User: The target is a nitroreductase family deazaflavin-dependent oxidoreductase from Pseudomonadota: MIFLLRSPLHGLWSDSLMLITFKGRKSGKNFTTPVRYIQTDGTVRCFTGSENQWWRNLRGGANVVLRIRGKDRPYKAVAIDTNPEEVKKWLAYYLELFPQDAAYHDIKLNKDKAPLEGDLERASHEAIAVVADLPGGSHGDDD
The starting minibinder is: MTEEELDEIAIELMEELQPLNGTDLSPNIAALTFDGSTGTFTVTSTTGKELTIKVDDDDPEDILIYVLIRMFEFLIDLSED

This is the structural model for those sequences.
């Protein structure tokens, strides 16, 4: 897995995938998992289901390493589990880019590949957004 | 993509993942198989726990990314429980 994302086959898989590395809250060990992401204005977002455990390591914020397009960088990441309006907004945008991931959230799509509104509303309460920024916000320097 | 191509990709993924077992990067995976008759992948951990993933997408890259993501979530959950 990780070798595939670091190998010559990397370009086949990596345009929409990153690796996120974080410390486990129980063990203190590093864990690495692939996730699909979006990036806007330097902020990286990905989504997972609230039934999974890995996002709990990011509750309250954590230092992580993101591997994006072959490059590792430190980020500060936080899991958002208490703001369904924000989750719905960004999940809707995510699914415009990656409608194939609707099934991950148990969201049905209509004929135009847009999420059914009831499914999107439900999913906004069940999905976790992980939001990551560079420390100090220095990437791309607004100033 | 055909069922035979999906079987071959499952085999290749296992060949790349299995040597990582026992390392900090390891998913601790014992098997990844595809059953064309049901359209499902089955992930088996080294402790014998299983995850079955139904696929009904036509794009092989999207199928493999979905399987990959679901597989690692499952294996991490087993480690942190």
Where do they meet?

Advisor: The binder's second helix lies across target strand residues Phe31 to Arg36, flanked by Trp54 and Tyr104, and its tail reaches the loop around target Lys26. All structures and outcomes here are computed, not measured, with each effect judged by comparing predicted interfaces.

User: What do the mutations E73P and S79A do?

Advisor: This candidate outperforms the start in silico and becomes the current lead. Binder Glu73 hydrogen-bonds to target Thr48, Asn52 and Tyr104; proline gives that up but still rests against Asn52 and Trp54. Ala79, like serine, touches target Phe31. Avoiding a buried charge may help, though neither mutation is tested alone.

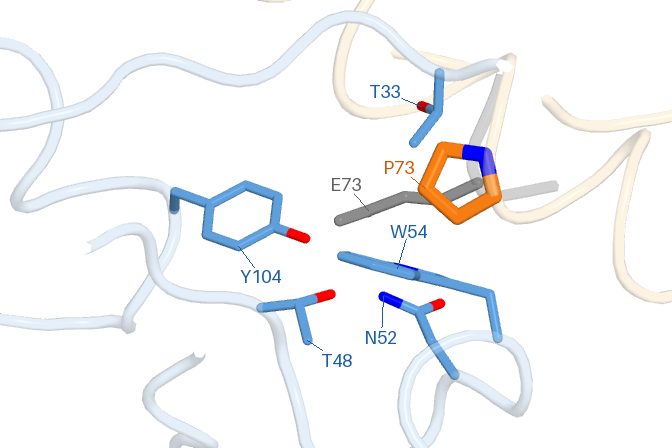
E73P near target Asn52, Trp54 and Tyr104, with the old side chain gray, the new orange and target residues blue. Throughout, dashed lines are the polar contacts of just the one model drawn; the text counts only contacts that most of the models share.

User: And E61P, F72V and E80N?

Advisor: They are predicted to diminish binding sharply, leaving no reliable pose. In the current lead, these positions meet target Trp13, Thr33 and Pro34, and the Lys26 loop, respectively. A shrunken hydrophobic side chain, a lost charge or another helix proline could each be responsible.

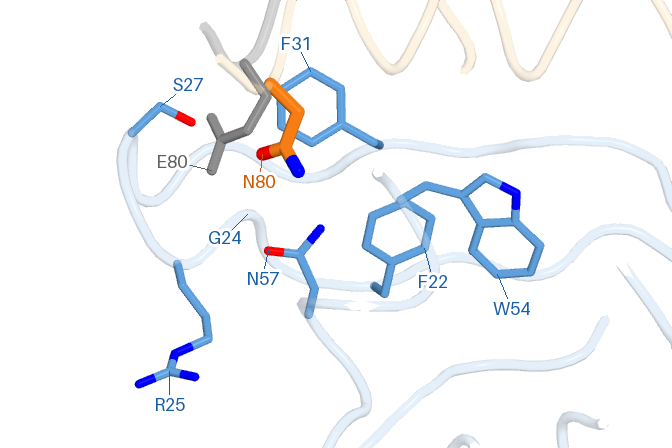
E80N beside target Arg25, Ser27 and Phe31.

User: What about E12L with I76A?

Advisor: The pair underperforms badly in silico. Binder Ile76 nestles against target Phe22, Phe31 and Thr33, whereas alanine only grazes Phe31, probably leaving that hydrophobic patch unfilled. Position 12 also loses target Ile2.

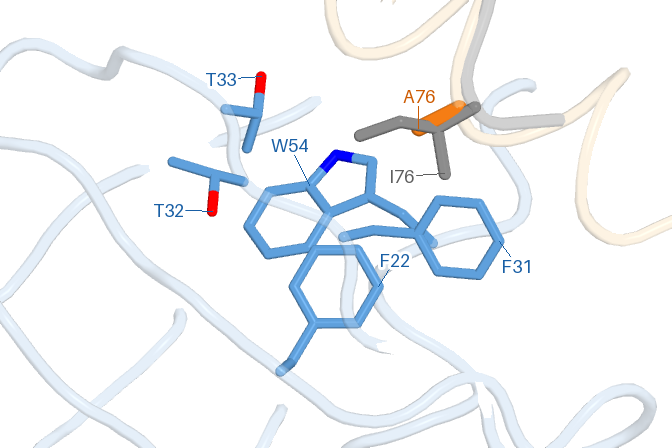
I76A facing target Phe22, Phe31 and Thr33.

User: L25I and I65D?

Advisor: Predicted binding is essentially unchanged. Binder Asp65 keeps isoleucine's contact with target Leu17 and forms a salt bridge with Arg36, perhaps offsetting the lost hydrophobic surface. Either residue at 25 merely brushes target Thr32.

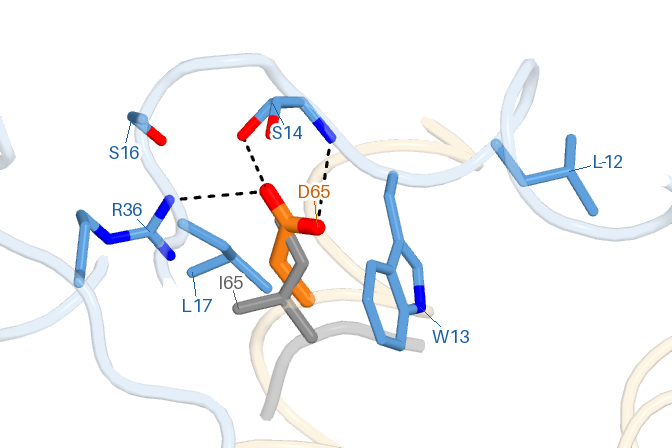
I65D next to target Leu17 and Arg36.

User: How about T42I and E80D?

Advisor: They are predicted to boost binding, and both carry forward. Binder Asp80 retains glutamate's hydrogen bonds to target Ser27 and the Lys26 backbone, losing the one to Arg25. Strand position 42 stays off the interface, so the contacts don't explain the gain.

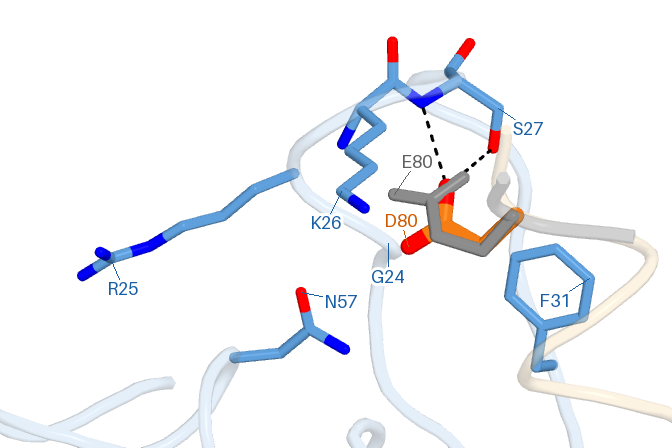
E80D at target Arg25, Lys26 and Ser27.

User: What happens with L17F, L25R and F72P?

Advisor: In silico, the candidate underperforms by a wide margin. Binder Pro72 still meets target Thr33 and Pro34, but replaces a broad ring and may distort the helix beside Pro73. Arg25 loses leucine's contact with target Thr32, while position 17 has no stable partner either way.

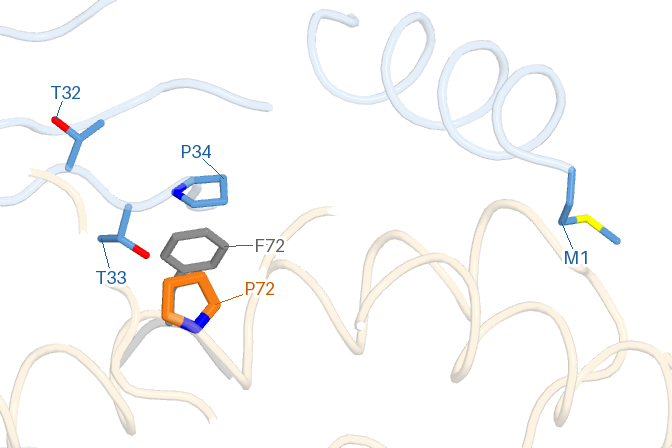
F72P against target Thr33 and Pro34.

User: L20F, L25V and E61Q?

Advisor: These are predicted to diminish binding. Binder Gln61 settles on target Trp13, where glutamate only skims His10 and Ser14, but Val25 loses target Thr32. Phe20, like leucine, stays off the interface. The cause is unclear.

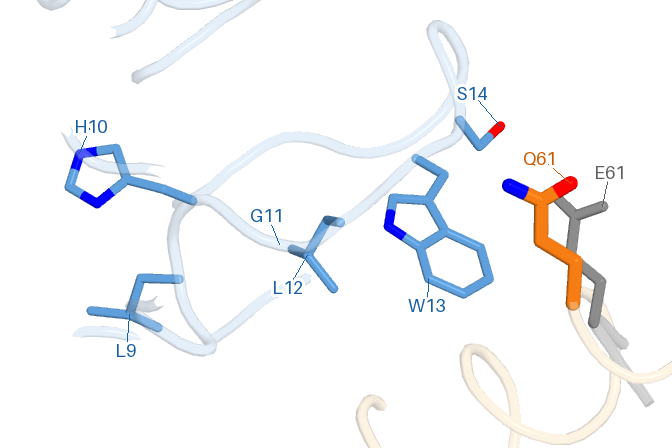
E61Q near target His10, Trp13 and Ser14.

User: What of D57H, I65T and I69F?

Advisor: The trio outperforms the current lead in silico and replaces it. Binder Ile69 touches only target Tyr104, while phenylalanine also spans Leu17, Pro34, Val35 and Arg36, plausibly filling a hollow. His57 adds a hydrogen bond to the target Gln100 backbone, and Thr65 largely withdraws from Leu17 and Arg36.

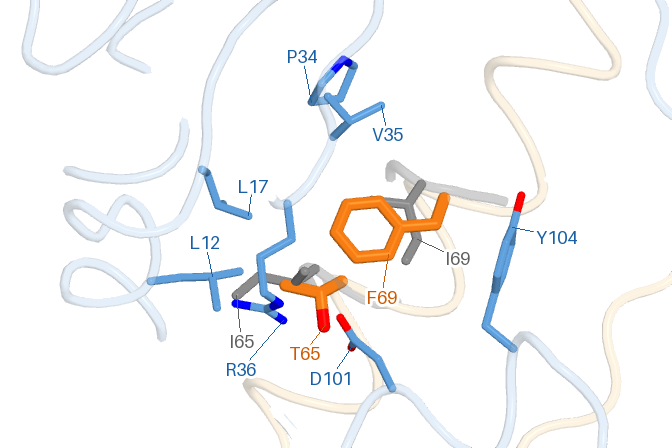
I69F and I65T among target Leu17, Pro34, Val35, Arg36 and Tyr104.

User: E15D and Y66F?

Advisor: The prediction hardly moves. Binder Phe66 lies against target Ala103 and Tyr104 as tyrosine does, suggesting the hydroxyl is dispensable in this candidate. Position 15 has no lasting target contact.

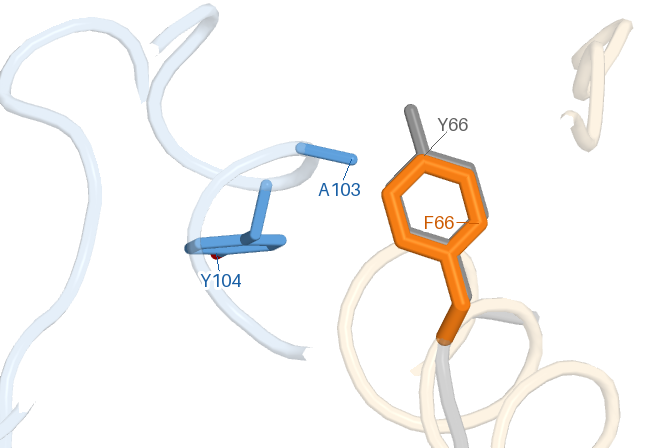
Y66F beside target Ala103 and Tyr104.

User: And L13A, L20I and N21D?

Advisor: Together they underperform in silico. None of these binder positions holds the target beforehand; afterwards Ile20 meets target Arg6 and Asp21 grazes Arg67. Those contacts don't explain the decline, though alanine might loosen the binder's own packing.

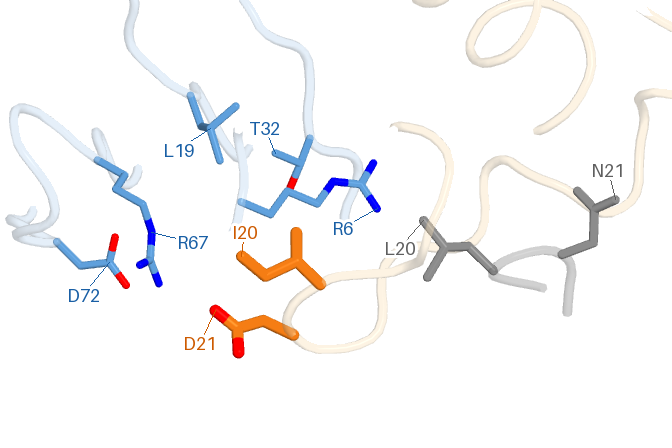
L20I and N21D near target Arg6 and Arg67, with the old binder overlaid on the new pose.

User: What about N21D with F69I?

Advisor: This is predicted to diminish binding. Binder position 69 keeps target Tyr104 but loses Leu17 and Pro34 through Arg36. That supports a role for the ring, although Asp21, off the interface here, could share the blame.

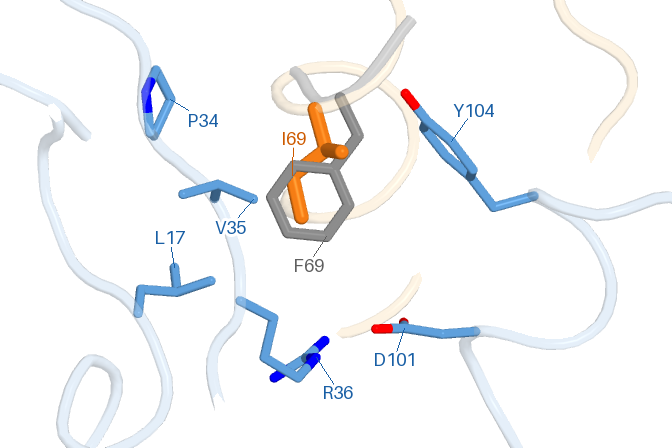
F69I opposite target Leu17, Pro34, Arg36 and Tyr104.

User: L20I, R70Y and D81N?

Advisor: The candidate outperforms in silico, making it the current lead. Binder Tyr70 takes over arginine's contact with target Tyr104, pairing aromatic rings, and binder Tyr66 gains hydrogen bonds to the target Gln100 and Asp101 backbone. Ile20 remains off the interface, and position 81 still just brushes target Lys26. No single mutation can be credited.

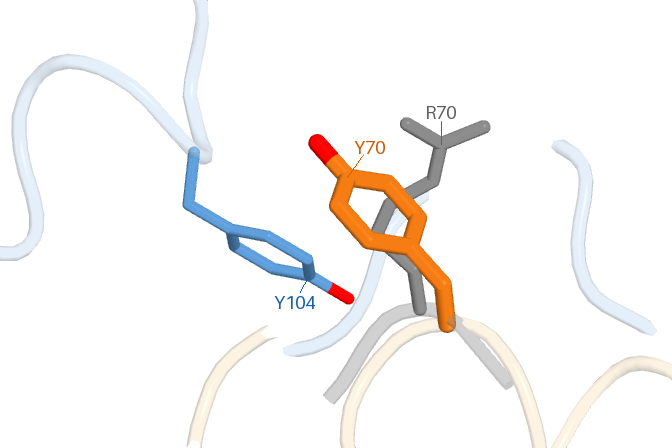
R70Y against target Tyr104.

User: How do E16S, F72Y and I76V fare?

Advisor: They underperform in silico. Binder Tyr72 adds target Leu9 and Thr32 to phenylalanine's contacts, but Val76 loses Thr33, and position 16 trades target Ile2 and Phe3 for Leu5. As with alanine, a smaller residue at 76 may underfill the patch.

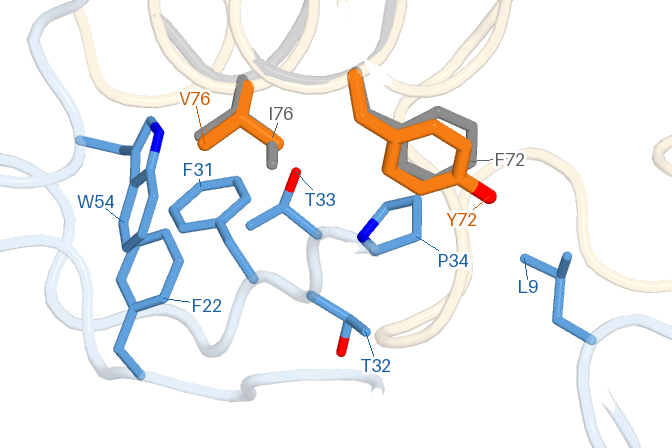
I76V and F72Y by target Phe22, Phe31, Thr33 and Pro34.

User: Y70F, F72Q and D80Q?

Advisor: They are predicted to diminish binding severely, and no dependable pose emerges. Glutamine replaces both the binder ring on target Thr33 and Pro34 and the acid at the Lys26 loop. Either loss might outweigh removing a hydroxyl near target Tyr104.

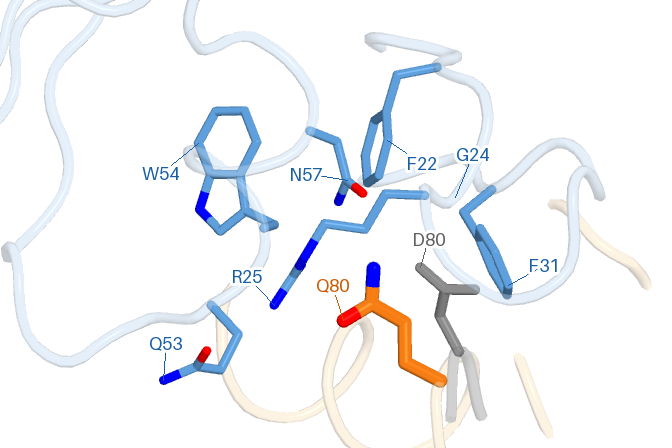
D80Q near target Gly24, Arg25 and Phe31.

User: E16D and E61M?

Advisor: The candidate is about level with the current lead in silico. Binder Asp16 shifts from target Ile2 and Phe3 to Leu5, and Met61 touches target Trp13 as glutamate does. Both positions seem tolerant.

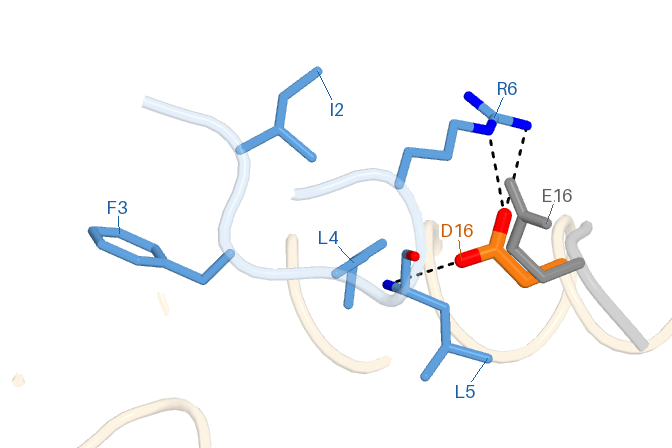
E16D beside target Ile2, Phe3 and Leu5.

User: What about T65M, I76L and D77T?

Advisor: They underperform heavily in silico, with no trustworthy pose. Methionine cannot reproduce binder Thr65's hydrogen bond to target Trp13, and threonine may miss Asp77's bonds to the target Gln53 and Trp54 backbone. Leucine also reshapes position 76, so the culprit is uncertain.

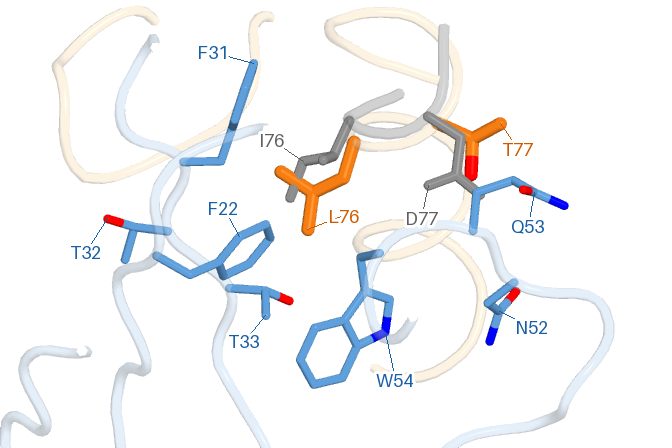
I76L and D77T near target Phe22, Phe31, Gln53 and Trp54.

User: D24I, L64F and Y66F?

Advisor: A steep drop in binding is predicted, and the pose becomes uncertain. Y66F looks harmless earlier, but binder Tyr66 now hydrogen-bonds to target Gln100 and Asp101. Alternatively, Ile24 may disturb the binder's backbone bond to target Thr32, or Phe64, at a position without target contacts, may crowd the fold.

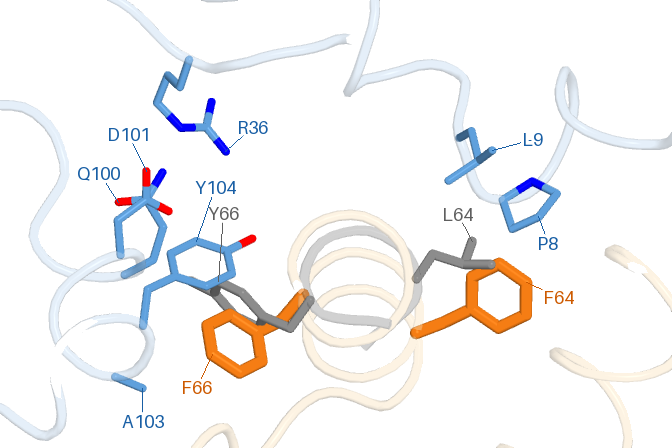
Y66F and L64F near target Leu9, Gln100, Asp101 and Tyr104.

User: And L13P with Y66E?

Advisor: The pair greatly underperforms in silico, yielding no credible pose. Glutamate removes the binder ring on target Tyr104 and could repel Asp101. Proline may break the first helix where binder Leu13 meets target Ile2.

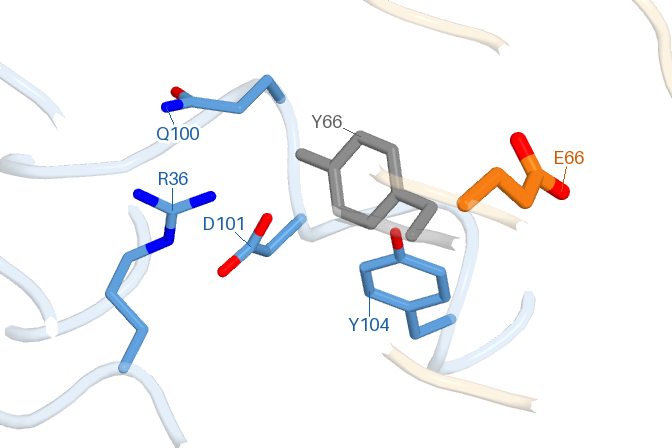
Y66E near target Gln100, Asp101 and Tyr104.

User: Which candidate is best overall?

Advisor: The one combining L20I, T42I, D57H, I65T, I69F, R70Y, E73P, S79A, E80D and D81N. It far outperforms the start in silico, with a confidently predicted interface: MTEEELDEIAIELMEELQPINGTDLSPNIAALTFDGSTGTFIVTSTTGKELTIKVDHDDPEDILTYVLFYMFPFLIDLADN

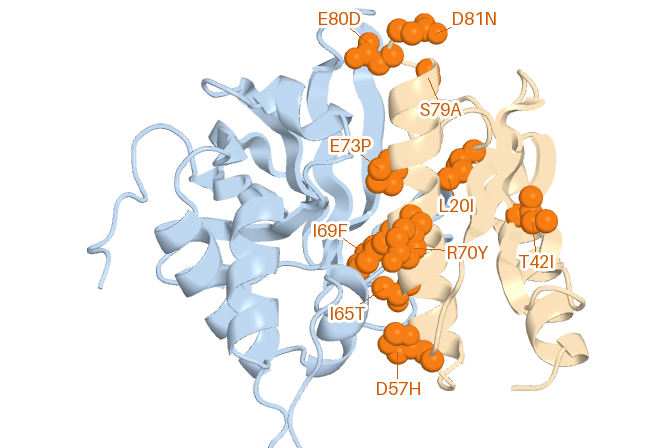
The final complex, with the target pale blue, the binder pale orange and side chains differing from the start as orange spheres.

User: What does this target want from a binder?

Advisor: The predictions favor a second helix with a hydrophobic face: Phe69 reaching from target Leu17 to Tyr104, Phe72 on Thr33 and Pro34, and Ile76 against Phe22 and Phe31. They also favor aromatics at binder positions 66 and 70 beside target Tyr104, and compact Pro73 and Ala79.

Polar binder groups secure the edges: His57 and the Tyr66 hydroxyl near target Gln100, Asp77 at the Gln53 and Trp54 backbone, and Asp80 at the Lys26 loop. Binder positions 16, 61 and 65 appear more flexible in their chemistry.

The predictions argue against shrinking 69, 72 or 76, neutralizing 80, putting an acid at 66, or adding helix prolines other than Pro73. Since these mutations all come in groups, each preference remains an inference.